# Antibody substitutions against bis(5'-nucleosyl)-tetraphosphatase

The target is bis(5'-nucleosyl)-tetraphosphatase [asymmetrical].

Target sequence: MPTEKSVGAIIYNRGKYLLLHYPQGHWGFPKGHIEKGETHMQTLRREVEEETGLVDLFQVKGFKEVIHYFFRKQGKIVYKEVTYYLFENNETKVTLSDEHDGFDWLPFHEAMARLTFQNAKEVLRKANAFIEESKKV

Starting antibody Fv, numbered sequentially along each chain: VH: EVQLVQSGAEVKKPGASVKVSCKASGYTFTSYDMHWVRQAPGQGLEWIGGIIVFLGKPIYRRKFQGRVTMTADTSTSTVYMELSSLRSEDTAVYYCARARDGTFDYWGQGTLVTVSS VL: DVQVTQSPSSLSASVGDRVTITCRSSQSLTDDDGNNYLSWYLHKPGKAPQLLIYEGRNLYSGVPDRFSGSGSGTDFTLTISSLQPEDFATYYCMQGGVRPRTFGQGTKVEIK

A model of the two together, with the target as the first chain:
Amino acid sequence: MPTEKSVGAIIYNRGKYLLLHYPQGHWGFPKGHIEKGETHMQTLRREVEEETGLVDLFQVKGFKEVIHYFFRKQGKIVYKEVTYYLFENNETKVTLSDEHDGFDWLPFHEAMARLTFQNAKEVLRKANAFIEESKKV
Amino acid sequence: EVQLVQSGAEVKKPGASVKVSCKASGYTFTSYDMHWVRQAPGQGLEWIGGIIVFLGKPIYRRKFQGRVTMTADTSTSTVYMELSSLRSEDTAVYYCARARDGTFDYWGQGTLVTVSS
Amino acid sequence: DVQVTQSPSSLSASVGDRVTITCRSSQSLTDDDGNNYLSWYLHKPGKAPQLLIYEGRNLYSGVPDRFSGSGSGTDFTLTISSLQPEDFATYYCMQGGVRPRTFGQGTKVEIK
């Protein structure tokens, strides 16, 4: 059974999360397929830079969320796995690639309302809870 | 309940312009994009363009670039499409459609635009 | 531009018949997440189009279960298991994966 693996980045800056608008019409996080020989961090930094121009990303250690599911592709069942990591960054200037036509930096509740897919909403909820818990220390 | 209510039918001369409105209700207006699709008599459906409502950013099919303007008014939850330099082949029913994930889930009732000399 | 081609262009059928309409895309409409950017619409003269199937195979809310969608990649199928009087209409597929959005040329389903 074919397996496909991607990584996604939740990017947090001063109380706001970065969301991208895709040409298909949905809002989501930066995400990309793992290329042969890449680590997850290599993929994320490459994909985030390509999609947004952001490079100054500081991983929030201890956050990792994996989404997995099956789908049909040309008559075959594919196992899909997406691993999300959490980053803080210090810059807000976004330079989109041709593959995206909008972005926004949103506080948690607005980001929850804006995200299109439930699995992305669940990952954001967990990321925000993680950030809030880390502030209590 | 989601509703998209369009302005009424129009009769225009060649070279004129037409502006069709689409008023949305029953959902968070800025959470969805709005698209425009037309059907000329005896023809299939043709995509004209769309607008990312939250951003106010229109995207037009190349064929219509330079003749079409799409805008959104968030205070009235209304999208507008203006088509200029009208020709007889622009005679069609024009639909607004709410878009999400490459899908048009709700459609306006349609606005007949007739271009005749 | 991505071309989507429907087959047949028209058909005649009786109430109770099983009807199958195909849609072929010039490039894959399946993304890396398994989303199929192909939707099916029903259109009657004087009415707005109605969404039937989204993402290739998902039945839209309120659509009767005699309608079903299948396929992925470049080949998609709409099936009506038992044609009803209200199903005589023109059917369109649309790809929403890339710009511009493109519709099939339509399939007119007529009463025999």
């Amino acid at each position: 059974m074919p397996t496909e693996k991607s990584v996604g980045a939740i990017i947090y800056n001063r109380g706001k999360y970065l969301l991208l608008h895709y040409p298909q019409g949905h809002w989501g996080f930066p995400k990309g397929h793992i290329e042969k020989g890449e680590t997850h961090m290599q993929t994320l930094r490459r994909e985030v830079e390509e999609e947004t121009g952001l490079v100054d990303l500081f991983q929030v250690k201890g956050f990792k969320e994996v989404i997995h599911y099956f789908f049909r592709k040309q008559g075959k069942i594919v196992y899909k796995e997406v691993t999300y990591y959490l980053f803080e960054n210090n810059e807000t200037k976004v330079t989109l690639s041709d593959e995206h036509d909008g972005f926004d930096w949103l506080p948690f509740h607005e980001a929850m309302a804006r995200l299109t897919f439930q699995n992305a909403k669940e990952v954001l909820r967990k990321a925000n809870a993680f950030i809030e818990e880390s502030k209590k220390v | 309940e989601v509703q998209l209510v369009q302005s009424g039918a129009e009769v225009k001369k060649p070279g004129a312009s037409v502006k069709v409105s689409c008023k949305a209700s029953g959902y968070t207006f800025t959470s969805y994009d709005m698209h425009w699709v037309r059907q000329a008599p005896g023809q299939g459906l043709e995509w004209i363009g769309g607008i990312i409502v939250f951003l106010g950013k229109p995207i037009y099919r190349r064929k219509f670039q330079g003749r079409v303007t799409m805008t959104a008014d968030t205070s009235t939850s209304t999208v507008y499409m203006e088509l200029s330099s009208l020709r007889s082949e622009d005679t069609a029913v024009y639909y607004c459609a709410r878009a999400r994930d490459g899908t048009f889930d709700y459609w306006g009732q349609g606005t007949l635009v007739t271009v005749s000399s | 531009d991505v071309q989507v081609t429907q087959s047949p262009s028209s058909l005649s059928a009786s109430v109770g018949d099983r009807v199958t309409i195909t849609c072929r895309s010039s490039q894959s409409l399946t993304d890396d997440d398994g989303n199929n950017y192909l939707s099916w619409y029903l259109h009657k003269p004087g009415k707005a189009p109605q969404l039937l199937i989204y993402e290739g195979r998902n039945l839209y809310s309120g659509v009767p279960d005699r309608f079903s969608g299948s396929g992925s990649g470049t080949d998609f199928t709409l099936t009506i298991s038992s044609l009803q009087p209200e199903d005589f209409a023109t059917y369109y597929c649309m790809q929403g994966g890339v710009r511009p959005r493109t519709f099939g040329q339509g399939t007119k389903v007529e009463i025999k």

All structures and binding effects here are computed by a model rather than measured.

Round 1. Heavy-chain serine 31 to aspartate, aspartate 33 to serine and aspartate 101 to glycine, with light-chain tyrosine 37 to aspartate, greatly reduce predicted binding. Originally, heavy-chain Asp33 hydrogen-bonds to target His21, heavy-chain Asp101 rests against target Phe117, and light-chain Tyr37 against target Gln24. The variant cannot be placed reliably, and the start remains the working design.

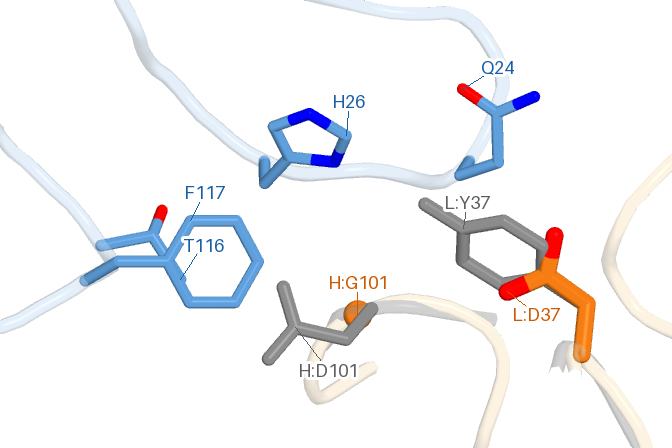
Heavy-chain aspartate 101 to glycine and light-chain tyrosine 37 to aspartate, overlaid on the earlier pose, with old side chains gray, new ones orange, and target Gln24 and Phe117 blue. Here and below, any dashes link polar atoms that lie close in one sampled model; the description keeps to bonds found in a majority of the models.

Round 2. With heavy-chain phenylalanine 54 to aspartate, plus light-chain aspartate 33 to methionine and arginine 99 to tyrosine, the antibody is predicted to bind far more weakly. Its pose is uncertain, but neutral replacements cannot keep the salt bridges from light-chain Asp33 to target Lys31 and Lys80, or from light-chain Arg99 to target Asp101.

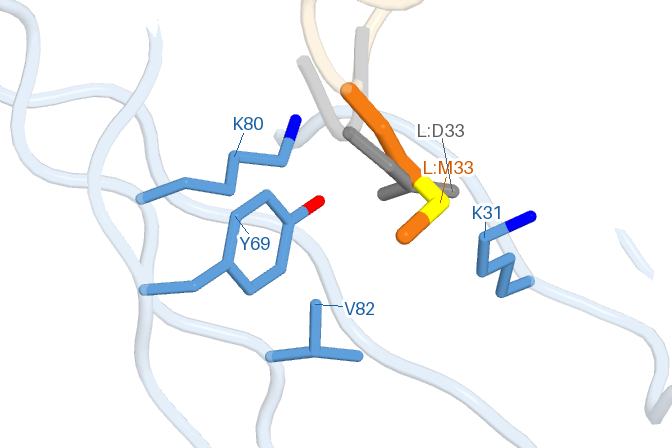
Light-chain aspartate 33 to methionine, beside target Lys31, Tyr69 and Lys80.

Round 3. Heavy-chain phenylalanine 54 to tyrosine joins light-chain aspartate 32 to phenylalanine, aspartate 33 to glycine and glycine 34 to aspartate. Predicted binding falls sharply, with no dependable pose. Light-chain Asp32 had lain against target His33, and its neighbor's salt bridges are removed again. An aspartate one position along may be a poor substitute, though four changes obscure the cause.

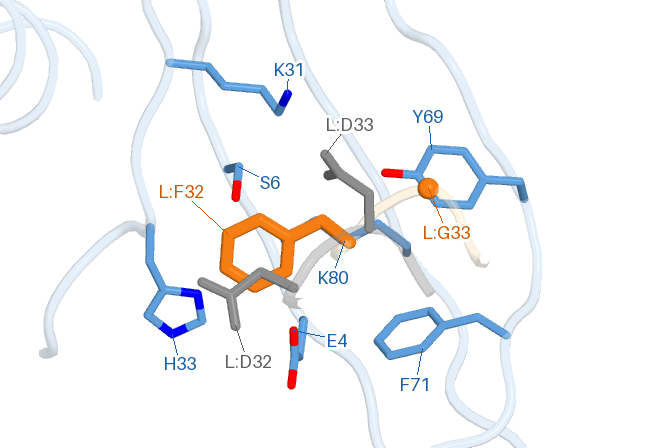
Light-chain aspartate 32 to phenylalanine and aspartate 33 to glycine, near target Lys31, His33 and Lys80.

Round 4. Heavy-chain phenylalanine 54 to leucine and aspartate 101 to isoleucine, with light-chain glycine 34 to leucine, make the antibody much less likely to bind, by the model. Light-chain Gly34 only grazed target Phe71, but glycine allows backbone shapes that its loop may need. Without a trustworthy pose or separate tests, that remains a guess.

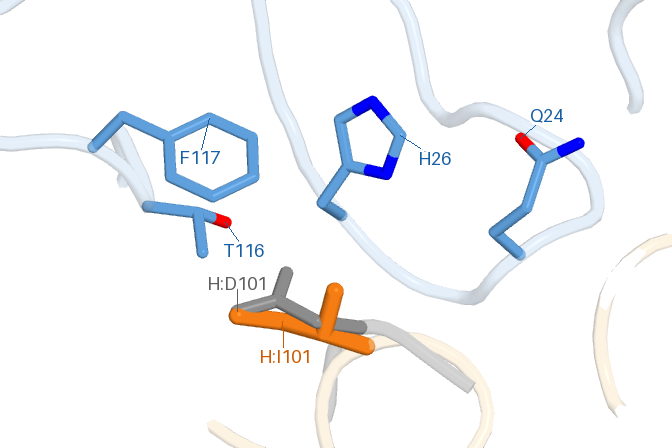
Heavy-chain aspartate 101 to isoleucine, near target His26, Thr116 and Phe117.

Round 5. Heavy-chain leucine 55 to tyrosine accompanies light-chain aspartate 33 to serine and tyrosine 37 to leucine, and predicted binding is greatly reduced. Heavy-chain Leu55 had sat against target Gly102; the new contacts are unresolved. All three variants lacking light-chain Asp33 fare badly, suggesting that its charge matters, although none isolates it.

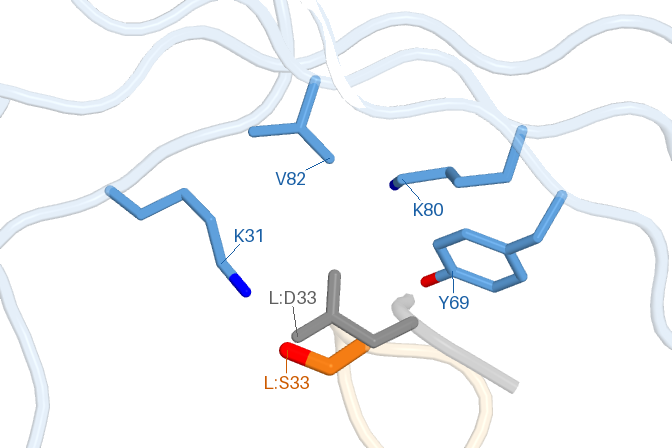
Light-chain aspartate 33 to serine, overlaid on the earlier pose beside target Lys31 and Lys80.

Round 6. Heavy-chain phenylalanine 54 to glutamine leaves predicted binding essentially unchanged. Glutamine keeps the contact with target Arg114 and gives up target Asp104, while heavy-chain Arg100 loses a hydrogen bond to target Thr116. An aromatic ring seems dispensable here. The start is still the working design.

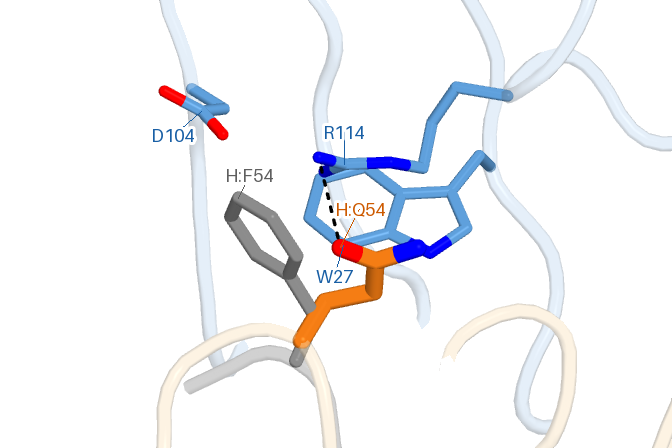
Heavy-chain phenylalanine 54 to glutamine, with target Trp27, Asp104 and Arg114.

Round 7. After light-chain arginine 101 to glycine, the antibody is predicted to bind much more weakly. Arginine donated a hydrogen bond to the backbone of target Pro23, which glycine has no side chain to reach. No convincing pose emerges, so this arginine may be an anchor.

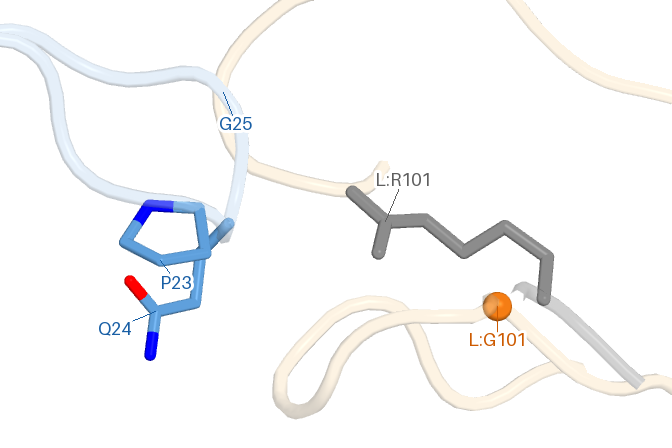
Light-chain arginine 101 to glycine, beside target Pro23, Gln24 and Gly25.

Round 8. Heavy-chain aspartate 101 to leucine greatly improves predicted binding. Where aspartate met target Phe117, leucine also lies against His26 and Thr116, plausibly because a nonpolar side chain is easier to bury there in this design. Heavy-chain Phe54 also gains contact with target Trp27 and Leu106. This becomes the working design.

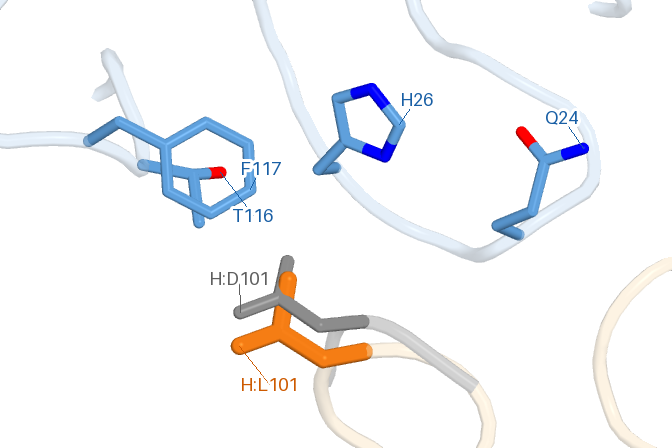
Heavy-chain aspartate 101 to leucine, near target His26, Thr116 and Phe117.

Round 9. Light-chain glycine 96 to asparagine makes binding far less likely, by the model. Glycine hardly reached target Gln24, whereas asparagine hydrogen-bonds to its backbone. However, heavy-chain Leu101 loses target Phe117 and heavy-chain Phe54 loses target Trp27. In this background, the disturbance elsewhere may outweigh the added bond.

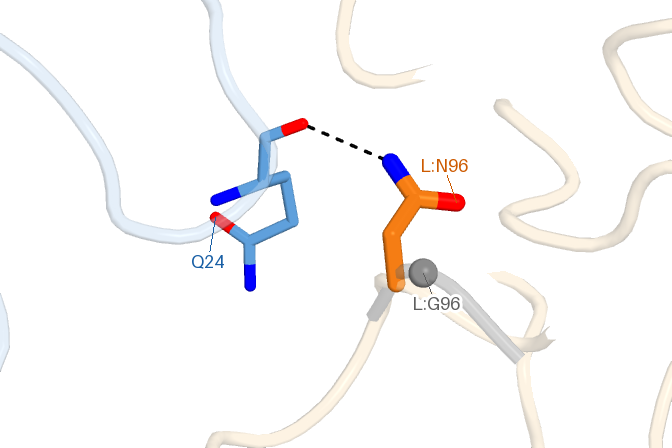
Light-chain glycine 96 to asparagine, beside target Gln24.

Round 10. Light-chain arginine 99 to asparagine sharply reduces predicted binding. Arginine formed a salt bridge with target Asp101, which a short, neutral amide cannot reproduce. That loss is the likely cause, although the variant's placement is uncertain.

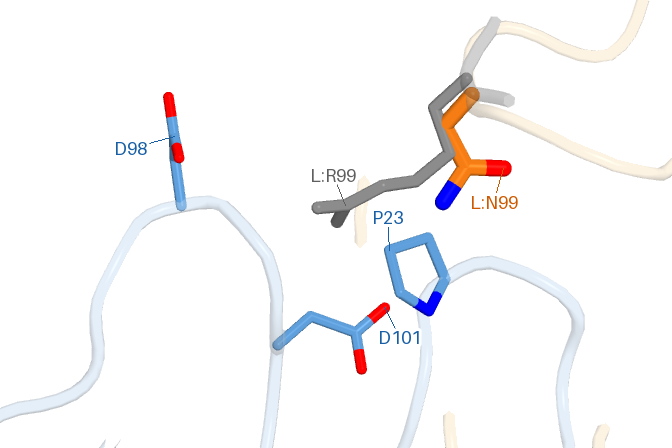
Light-chain arginine 99 to asparagine, overlaid on the earlier pose near target Pro23 and Asp101.

Round 11. With heavy-chain arginine 100 to lysine, predicted binding stays about level. Both are positive and neither holds a consistent target contact here, so little changes. The working design keeps arginine.

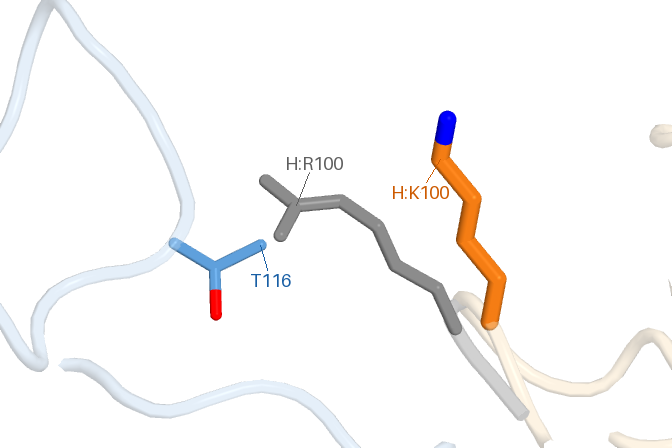
Heavy-chain arginine 100 to lysine, near target Thr116.

Round 12. Heavy-chain lysine 57 to glutamate gives a variant predicted to bind far more weakly. Lysine hydrogen-bonded to the backbone of target Asp101. Glutamate cannot donate that bond and may be repelled by the acidic residue, though no reliable pose confirms this.

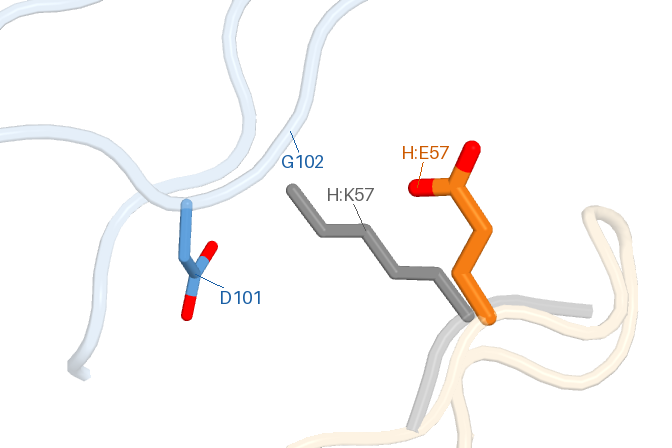
Heavy-chain lysine 57 to glutamate, overlaid on the earlier pose beside target Asp101 and Gly102.

Round 13. After heavy-chain phenylalanine 54 to valine, the antibody is predicted to bind more tightly. Valine retains target Trp27 and Arg114 while releasing Asp104 and Leu106. A compact side chain apparently suffices, but the contacts do not explain the gain. Valine enters the working design.

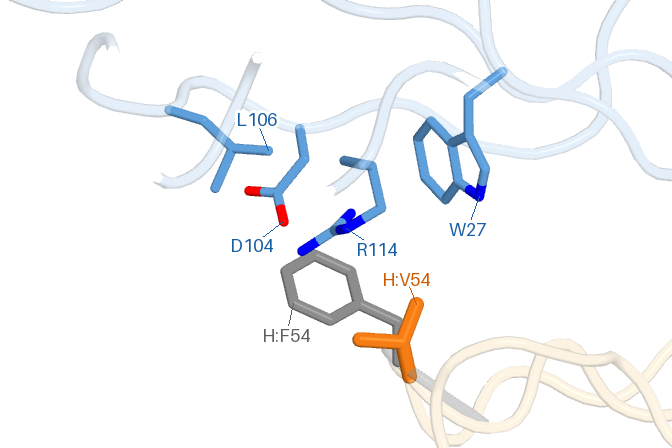
Heavy-chain phenylalanine 54 to valine, with target Trp27, Asp104, Leu106 and Arg114.

Round 14. Heavy-chain leucine 101 to aspartate reduces predicted binding. Packing against target His26 and Phe117 gives way to a hydrogen bond between the aspartate's backbone and that of target Gln24. The nonpolar contact seems worth more in this setting, so leucine stays.

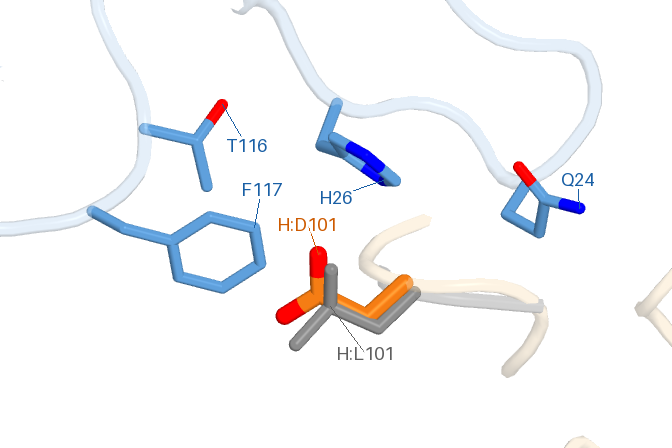
Heavy-chain leucine 101 to aspartate, near target Gln24, His26 and Phe117.

Round 15. Heavy-chain serine 31 to aspartate leaves the antibody less likely to bind, by the model. Neither residue engages the target consistently, so the contacts offer no explanation. Serine is retained.

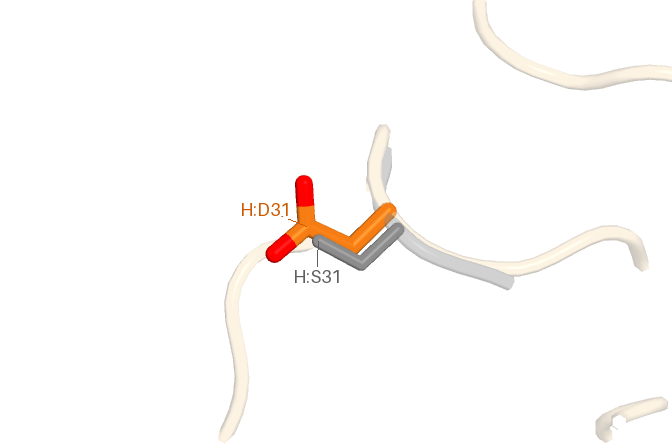
Heavy-chain serine 31 to aspartate, with no target residue near enough to draw.

Round 16. Heavy-chain serine 31 to aspartate, valine 54 to proline and arginine 100 to lysine come with light-chain glycine 97 to asparagine. Predicted binding is improved. Light-chain Asn97 keeps glycine's backbone hydrogen bond to target Gln24 and adds one through its amide. Heavy-chain Pro54 holds target Arg114 but not Trp27, while heavy-chain Asp31 and Lys100 merely brush the target. The added bond may help, but its share cannot be separated. All four substitutions carry forward.

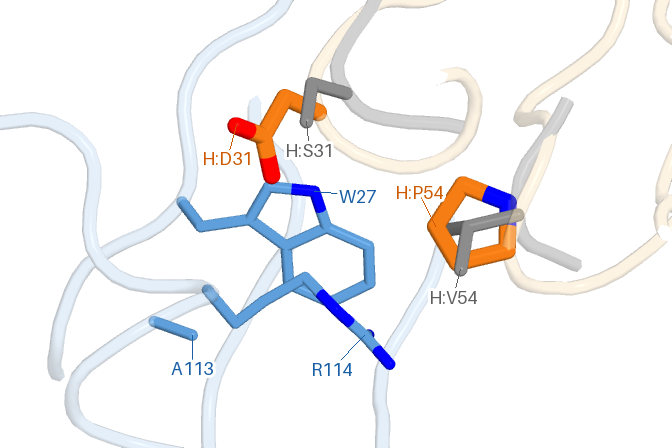
Heavy-chain valine 54 to proline and serine 31 to aspartate, with target Trp27, Ala113 and Arg114.

Round 17. With heavy-chain aspartate 31 to isoleucine and leucine 101 to aspartate, plus light-chain glycine 96 to asparagine, the antibody is predicted to bind more tightly. Heavy-chain Ile31 settles against target Ala113, and light-chain Asn96 bonds to the backbone of target Gln24. Heavy-chain Asp101 gives up leucine's packing, but neighboring Lys100 gains hydrogen bonds to target Ala113 and Thr116. Two of these substitutions were unfavorable alone, so their effects appear to depend on their surroundings. All three are kept.

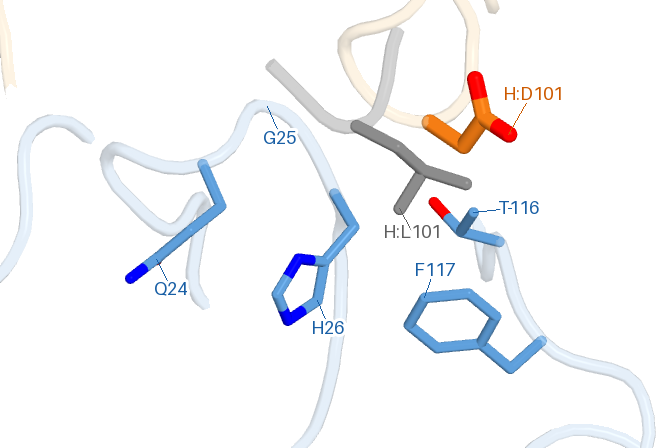
Heavy-chain leucine 101 to aspartate, near target Gln24, Gly25 and Thr116.

The round 17 design ranks best overall and is predicted to bind far more tightly than the start: VH: EVQLVQSGAEVKKPGASVKVSCKASGYTFTIYDMHWVRQAPGQGLEWIGGIIVPLGKPIYRRKFQGRVTMTADTSTSTVYMELSSLRSEDTAVYYCARAKDGTFDYWGQGTLVTVSS VL: DVQVTQSPSSLSASVGDRVTITCRSSQSLTDDDGNNYLSWYLHKPGKAPQLLIYEGRNLYSGVPDRFSGSGSGTDFTLTISSLQPEDFATYYCMQNNVRPRTFGQGTKVEIK

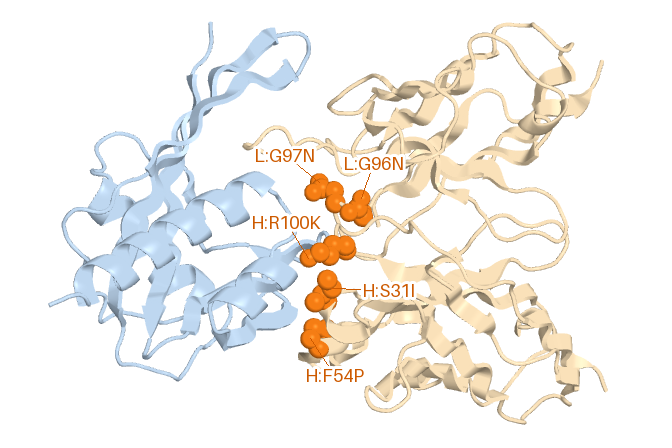
The final complex, with the target pale blue, the antibody pale orange, and side chains that differ from the start as orange spheres.

The predictions favor complementary charges and hydrogen bonds to the target's backbone. Single substitutions argue most clearly for long, basic side chains at light-chain 99 and heavy-chain 57, facing target Asp101, and at light-chain 101, reaching target Pro23. Combined substitutions suggest keeping an acid at light-chain 33 for target Lys31 and Lys80 and, less firmly, heavy-chain Asp33 for target His21 and light-chain Tyr37 for target Gln24.

At heavy-chain 54, a compact nonpolar residue against target Arg114 is enough. Heavy-chain 101 prefers leucine to aspartate when changed alone, yet the best design carries aspartate alongside heavy-chain Ile31 and Lys100 and light-chain Asn96 and Asn97, so those residues are best treated as a set. The model discourages removing or reversing the anchoring charges, and adding a hydrogen bond without checking what packing it displaces.